# Varying a nanobody against a Bacillaceae thioredoxin

The target was a thioredoxin from Bacillaceae, a member of a protein family known for thiol–disulfide exchange.

Target sequence: MQQVTKEQLQQSNYFLYIYTPLCGTCNLAKSMLLKMEQMQKQELFLEMNASLHPEFMQTYQIESVPCLLIKKDGELVEKMYAFRDVANIYQHLIMHRPELFSFQ

Starting nanobody (VHH): EVQLVESGGGLVQAGGSLRLSCAASGFTSSDYLSYWYRQAPGKQRVVVASIDSGGSTDYSNSVKGRFTISRDNAKNTVYLQMNSLKPEDTAVYYCSRFEKDGAGEKIHWGQGTQVTVSS

A model of the two together, with the target as the first chain:
Amino acid sequence: MQQVTKEQLQQSNYFLYIYTPLCGTCNLAKSMLLKMEQMQKQELFLEMNASLHPEFMQTYQIESVPCLLIKKDGELVEKMYAFRDVANIYQHLIMHRPELFSFQ
Amino acid sequence: EVQLVESGGGLVQAGGSLRLSCAASGFTSSDYLSYWYRQAPGKQRVVVASIDSGGSTDYSNSVKGRFTISRDNAKNTVYLQMNSLKPEDTAVYYCSRFEKDGAGEKIHWGQGTQVTVSS
Repeated sequence: MQQVTKEQLQQSNYFLYIYTPLCGTCNLAKSMLLKMEQMQKQELFLEMNASLHPEFMQTYQIESVPCLLIKKDGELVEKMYAFRDVANIYQHLIMHRPELFSFQ
Repeated sequence: EVQLVESGGGLVQAGGSLRLSCAASGFTSSDYLSYWYRQAPGKQRVVVASIDSGGSTDYSNSVKGRFTISRDNAKNTVYLQMNSLKPEDTAVYYCSRFEKDGAGEKIHWGQGTQVTVSS
């Protein structure tokens, strides 16, 4: 999972996983996202260490970690704080970005 | 409801010392990570020091040996002792806490305190 760049944050569409290094529940959440990338055979997620990005956290009102931030067409459409299981997370992604998960 | 308030900033001559405080109200736990950040004029906010719930610390290379982060759980306060201050340490200093809360960590921000180091 790639650390997000400033250039990537300017893109109109992304999935951003927000974490801290010492957050135990963040490790579990990350494992679910990595399993989804493995199952989809594609890189889906960028990651951001919240402790290194205070201005981003305050600007987008990220209240806790782990958080999955979904940006679609220049707009933040979801801030997910509940990482229940891979199937649940997948449903949230396909709801906003069905084109990424079409049959290939 | 949780509020972090920085204090102890001010004007100091190069070579001097300041002690910043980050006091919390409404906080009910000592199970948190805390950070000090600074933002120099025209620059991005960067981490200068961190401390975890067990007291383990880390520092940026620019402040190692000069700054010391510490915590006093009884006073619900995190400190930054700044020694051998240089003009390049001039910045607004911010604190944060990442408090364990169920399945994740809640993020709390202070509003900042100005530190100005004159030559």

The site combined the target's helical residues T25, A50, S51, P54, E55, M57 and Q58 with loops around T20–C23 and E63–V65. The nanobody's framework lay against the helical patch, CDR1 touched target L22 and S51, and CDR3 ran along the loops.

Every structure, gain, loss and tie described here was estimated by computation, not measured. Numbering is sequential along each chain and follows no antibody scheme. Below, residues belong to the nanobody unless marked as the target's, and "the template" is the best design so far.

## Round 1: Y35A/F98S/E105D

In the starting design, Y35 in CDR1 rested on target S51, and F98 in CDR3 covered target T20, A50 and S51. E105, also in CDR3, hydrogen-bonded to target T20, lay against target C23 and V65, and paired its backbone with that of target V65.

The variant ranked far worse and could not be placed reliably. Removing two rings and shortening the glutamate probably cost much packing, though the effects could not be separated.

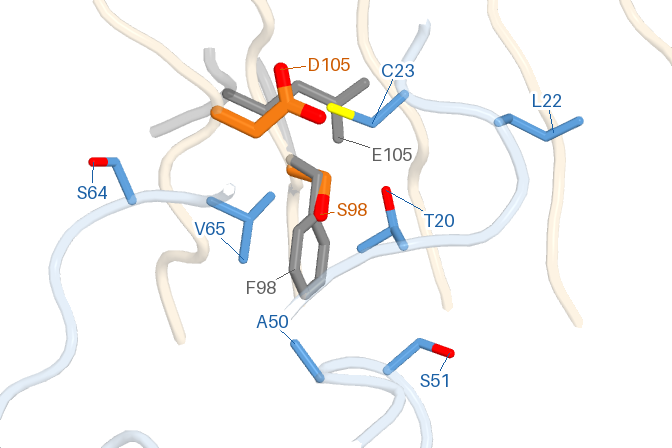
E105D and F98S laid onto the template's pose, with old side chains gray, new ones orange and target residues, including T20, S51 and V65, blue. In every panel, a dashed line is a polar contact in that particular model; the discussion ignores those that don't recur across predictions.

## Round 2: L33V/D101R/K106R

L33 in CDR1 leaned on target L22. In CDR3, D101 had no consistent partner, while K106 only grazed target E63 and S64.

The combination was computed to be favorable and became the template. V33 still met target L22, R101 made no lasting contact, and R106 formed a salt bridge with target E63. That pairing may have helped, as may the added positive charge near an acidic residue, but no swap could be credited individually.

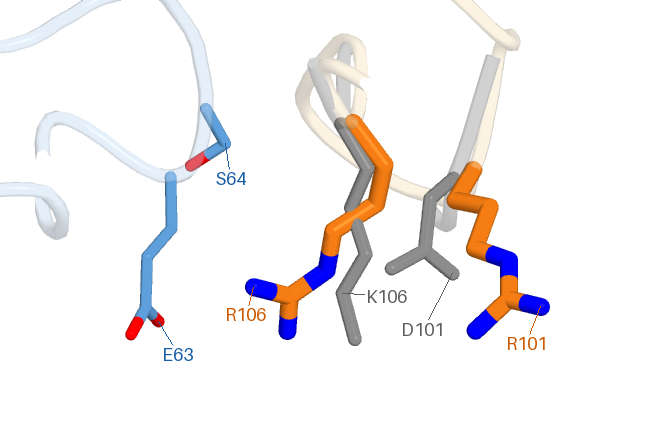
K106R and D101R, shown with target E63 and S64.

## Round 3: F98L

Leucine replaced the ring that covered target T20, A50 and S51. Predicted affinity fell sharply, and no dependable binding arrangement emerged. Since leucine is also hydrophobic, the position seemed to need phenylalanine's size or flat face to span the target's loop and helix.

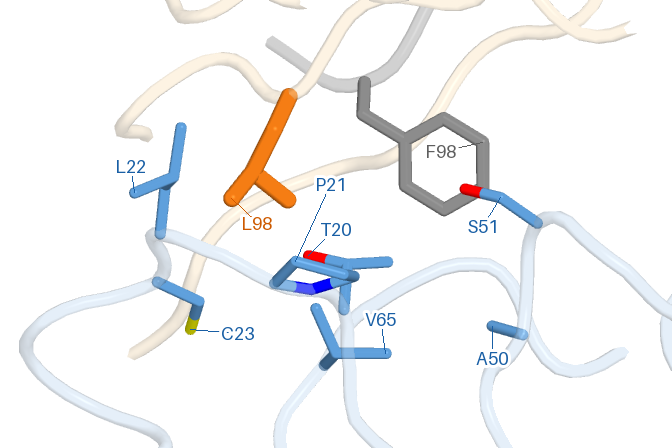
F98L among target residues including T20, A50 and S51.

## Round 4: Y35L

This swap exchanged the tyrosine resting on target S51 for a branched, nonpolar side chain. The variant was expected to be a much weaker binder. Its contacts were unresolved, but leucine may have lacked the reach or polarity to replace tyrosine beside a small polar residue.

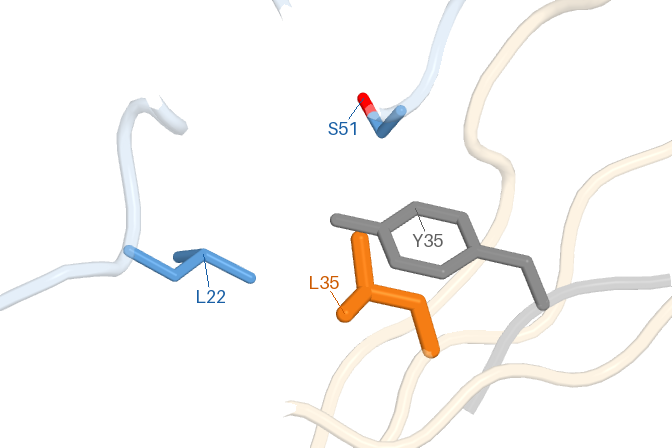
Y35L with target L22 and S51.

## Round 5: S34T/A103L/I107E

S34 in CDR1 had no regular contact, and the backbone of A103 in CDR3 hydrogen-bonded to target T25. Further along, I107 lay against target E63 and S64 and shared a backbone hydrogen bond with target E63.

Together the swaps were predicted to be severely damaging, leaving the complex ill-defined. Placing a negative charge beside target E63 was a plausible cause, although the other two swaps could have contributed.

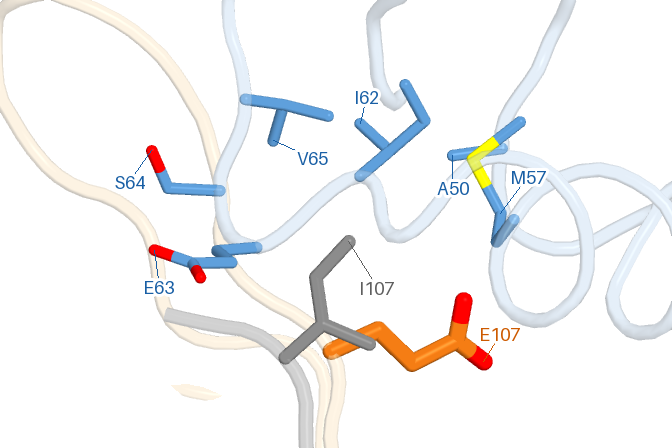
I107E overlaid on the template's pose, with target residues including M57, E63 and S64.

## Round 6: Y35S

Serine retained a hydroxyl but removed the ring that met target S51. This design ranked far below the template and had no trustworthy placement. A hydroxyl so close to the backbone apparently could not stand in for one on a long aromatic side chain.

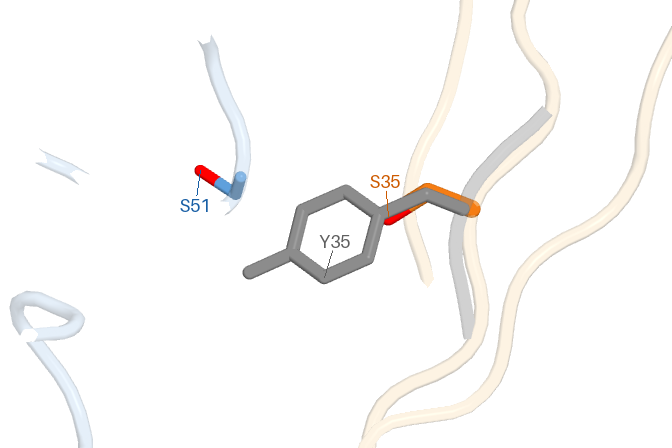
Y35S superimposed on the template's pose beside target S51.

## Round 7: A103D/E105F/I107L

These swaps altered A103, whose backbone bonded to target T25; E105, which engaged target T20, C23 and V65; and I107, beside target E63 and S64.

The result was computed to be strongly unfavorable, and no new contacts could be assigned. The added aspartate, the loss of glutamate's polar tip or leucine's different branching could each have disturbed CDR3.

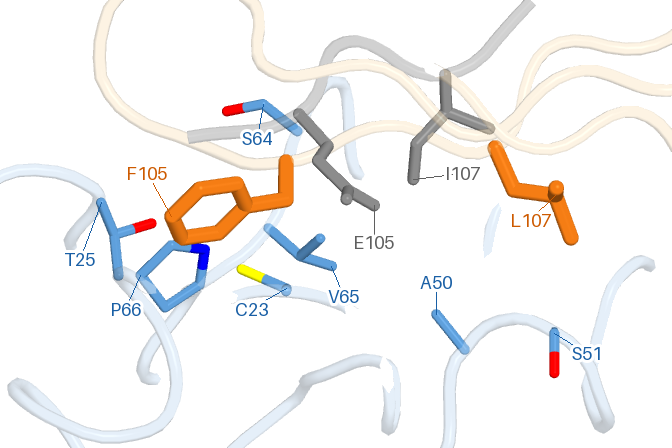
E105F and I107L laid onto the template's pose, with target residues including C23, S64 and V65.

## Round 8: Y35F

Only the hydroxyl was removed from the tyrosine against target S51. Predicted affinity dropped steeply, and the nanobody's position became uncertain.

Alongside the leucine and serine results, this suggested that both ring and hydroxyl mattered. The contacts did not explain why, since Y35 had shown no hydrogen bond to the target.

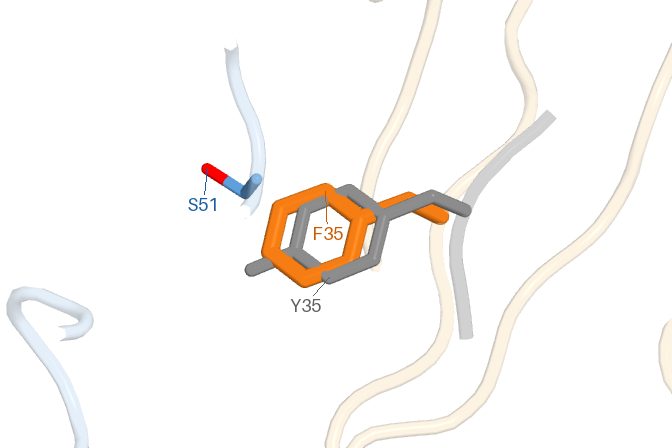
Y35F next to target S51.

## Round 9: E105Y

Tyrosine replaced the glutamate that hydrogen-bonded to target T20 and contacted target C23 and V65. The swap was predicted to be tolerated, ranking about level with the template, which kept E105.

Y105 lay against target T20 and C23 and preserved the backbone bond to target V65. Ring packing may have compensated for the lost hydrogen bond to target T20, so a negative charge appeared dispensable here.

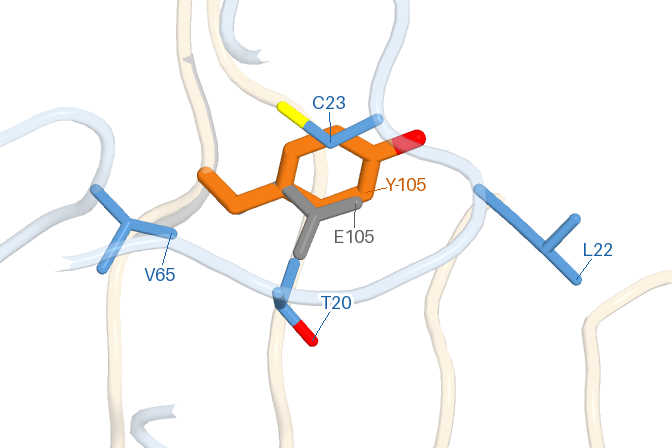
E105Y with target T20, L22, C23 and V65.

## Round 10: R106K

The arginine paired with target E63 was returned to lysine, with V33 and R101 still present. Predicted affinity was essentially unchanged, and R106 stayed in the template.

Lysine now made the same salt bridge, although it had hardly reached the target in the starting design. Either positive residue seemed adequate, which cautioned against attributing the gain in round 2 to arginine 106 alone.

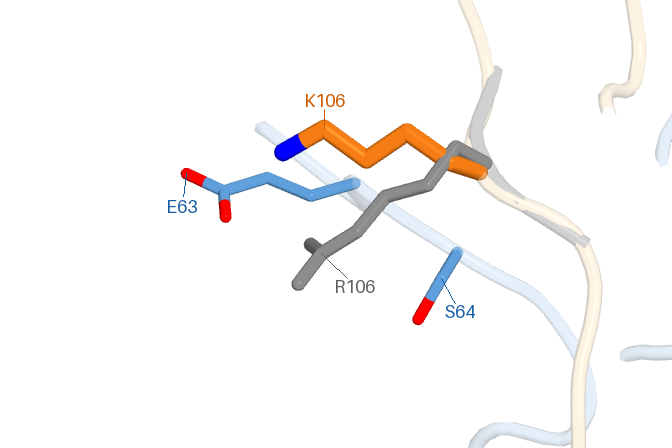
R106K beside target E63 and S64.

## Round 11: I107H

Histidine took the place of the isoleucine lying along target E63 and S64. The variant ranked much worse, with no well-defined complex. Although the hydrogen bond to target E63 used the backbone, a flat, polar side chain may have packed too poorly to hold that backbone in position.

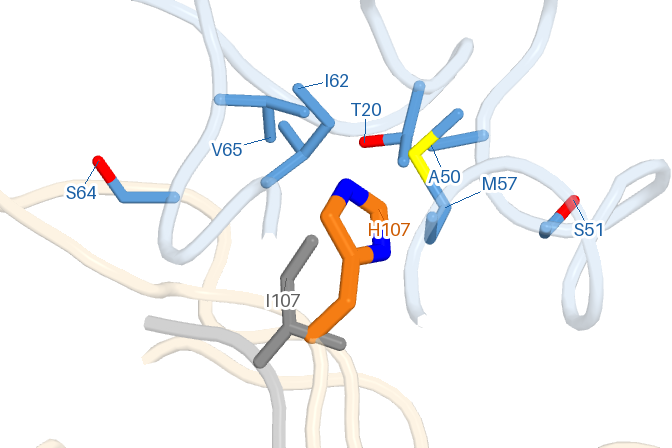
I107H overlaid on the template's pose, with target residues including M57, I62 and S64.

## Round 12: Y35V/F98M/E105S

Valine and methionine replaced the two rings around target S51, while serine replaced the glutamate reaching target T20, C23 and V65.

This design was expected to bind far more weakly, and its interface could not be established. Loss of the rings was a likely reason, given the single swaps at both positions, so little could be inferred about serine itself.

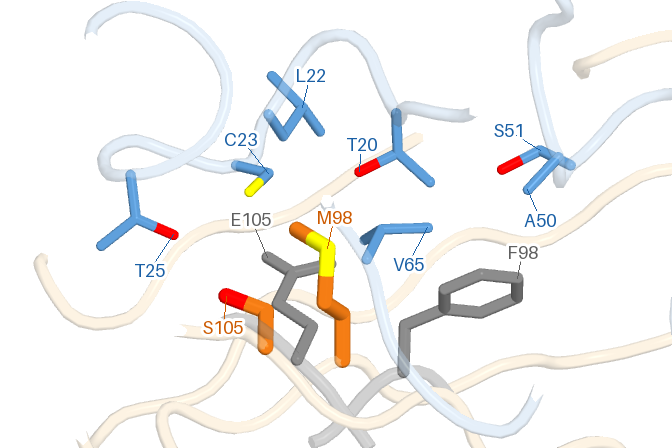
E105S and F98M with target residues including T20, C23, S51 and V65.

## Round 13: R106N

Shorter, neutral asparagine replaced the arginine that bridged to target E63. The swap was computed to be highly unfavorable and yielded no credible binding geometry. Because lysine had been tolerated, the position probably needed length, positive charge or both.

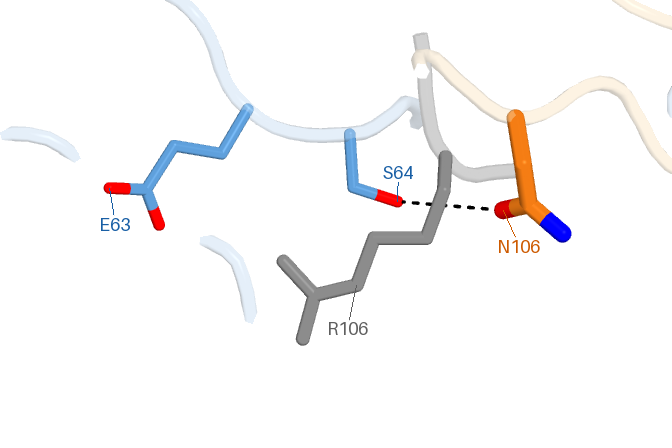
R106N with target E63 and S64.

## Round 14: G104Y/E105F/I107L

G104 in CDR3 only brushed target T25, V65 and P66. It was changed together with E105 and I107, whose backbones paired with target V65 and E63, respectively.

Predicted affinity fell a long way, and the contacts were left undetermined. Tyrosine may have crowded the loop, but E105F/I107L had also appeared in round 7, and none of these swaps had been isolated.

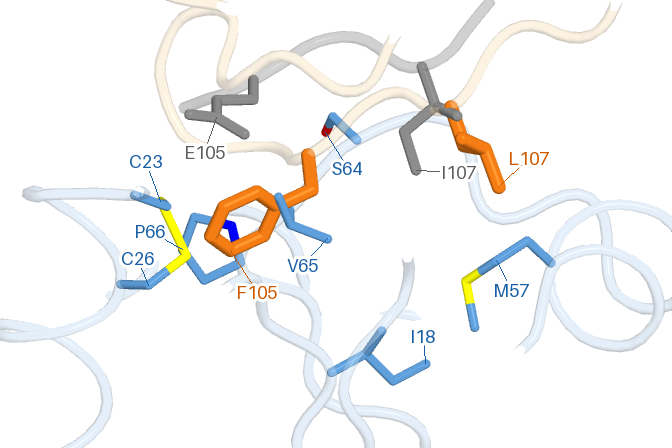
E105F and I107L superimposed on the template's pose, with target residues including C23, M57 and V65.

## Round 15: E105R

This swap reversed the charge of the glutamate beside target T20, C23 and V65. It was predicted to be very damaging, and no reliable complex resulted. Tyrosine had fitted, so bulk alone was an unlikely explanation. A long, positively charged side chain may have been poorly accommodated against this uncharged patch.

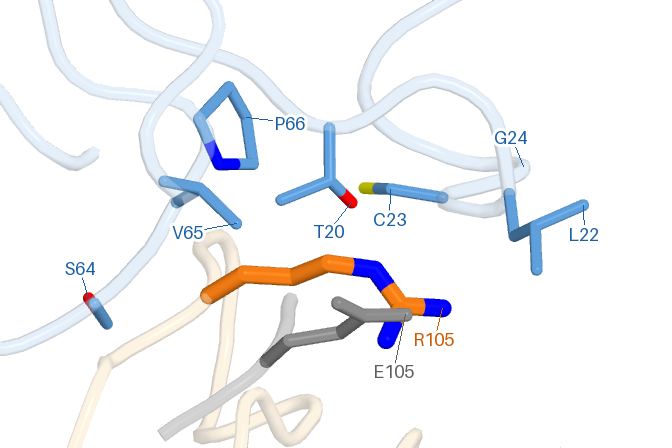
E105R laid onto the template's pose, with target residues including T20, C23 and V65.

## Round 16: G102K

Lysine replaced a CDR3 glycine that made only glancing contact with target T25. Predicted affinity rose substantially, and the variant became the template.

K102 itself still scarcely met target T25, but the backbone hydrogen bond to that residue moved from A103 to G104. Replacing a flexible glycine may have settled the loop into a better shape, although this small contact change did not clearly explain so large a gain.

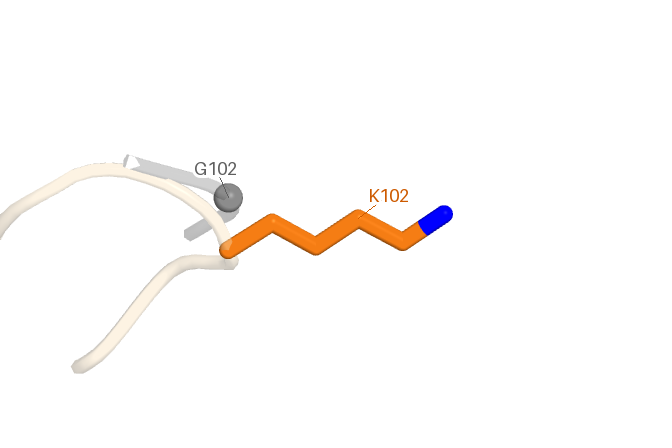
G102K, with no target residue near enough to be drawn.

## Round 17: G104L

Leucine replaced the glycine whose backbone now bonded to target T25. The variant ranked far worse than the template and could not be positioned with confidence. Glycine probably allowed a close approach or a backbone bend that leucine could not reproduce.

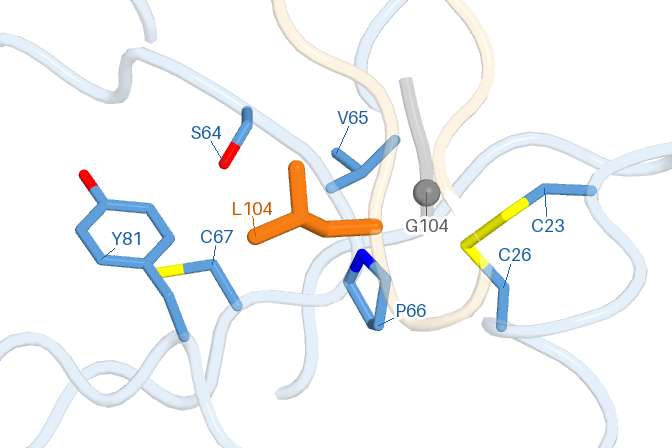
G104L overlaid on the template's pose, with target residues including C23, V65 and P66.

## The best design

The final template carried L33V/D101R/G102K/K106R and ranked far better than the start.

Final sequence: EVQLVESGGGLVQAGGSLRLSCAASGFTSSDYVSYWYRQAPGKQRVVVASIDSGGSTDYSNSVKGRFTISRDNAKNTVYLQMNSLKPEDTAVYYCSRFEKRKAGERIHWGQGTQVTVSS

Its interface was predicted with moderate confidence and included a hydrogen bond from Q44 to target K6. Neither the V33 contact nor the R106 salt bridge appeared among its final contacts, so both remained uncertain.

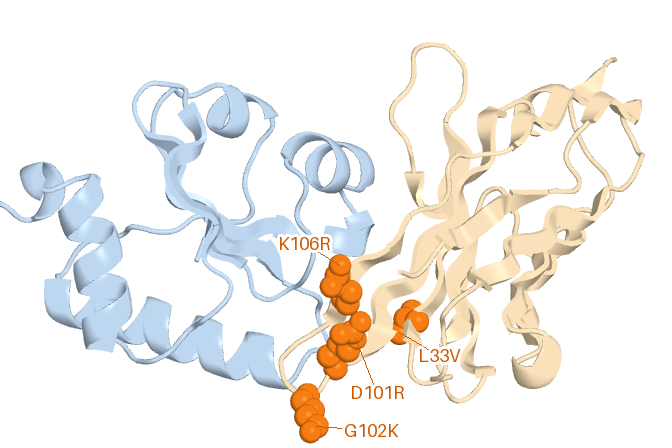
The whole final complex, with the target pale blue, the nanobody pale orange and side chains differing from the start as orange spheres.

## What this target wants from a binder

The predictions favored two aromatic residues around target S51: tyrosine at 35 and phenylalanine at 98. Framework residues Y37, Q39, R45 and W109 covered the target's helical patch from S51 to Q58, but were never varied.

Along the target's loops, the favored CDR3 paired backbones at positions 105 and 107. It had glutamate or tyrosine at 105, arginine or lysine at 106, and isoleucine at 107. Near target T25, lysine was preferred to glycine at 102, while glycine was preferred to leucine at 104, so neighboring glycines had to be judged separately.

The predictions argued against trimming either aromatic residue, even by a hydroxyl, and against bulk at 104, arginine at 105, a short neutral residue at 106 and histidine at 107.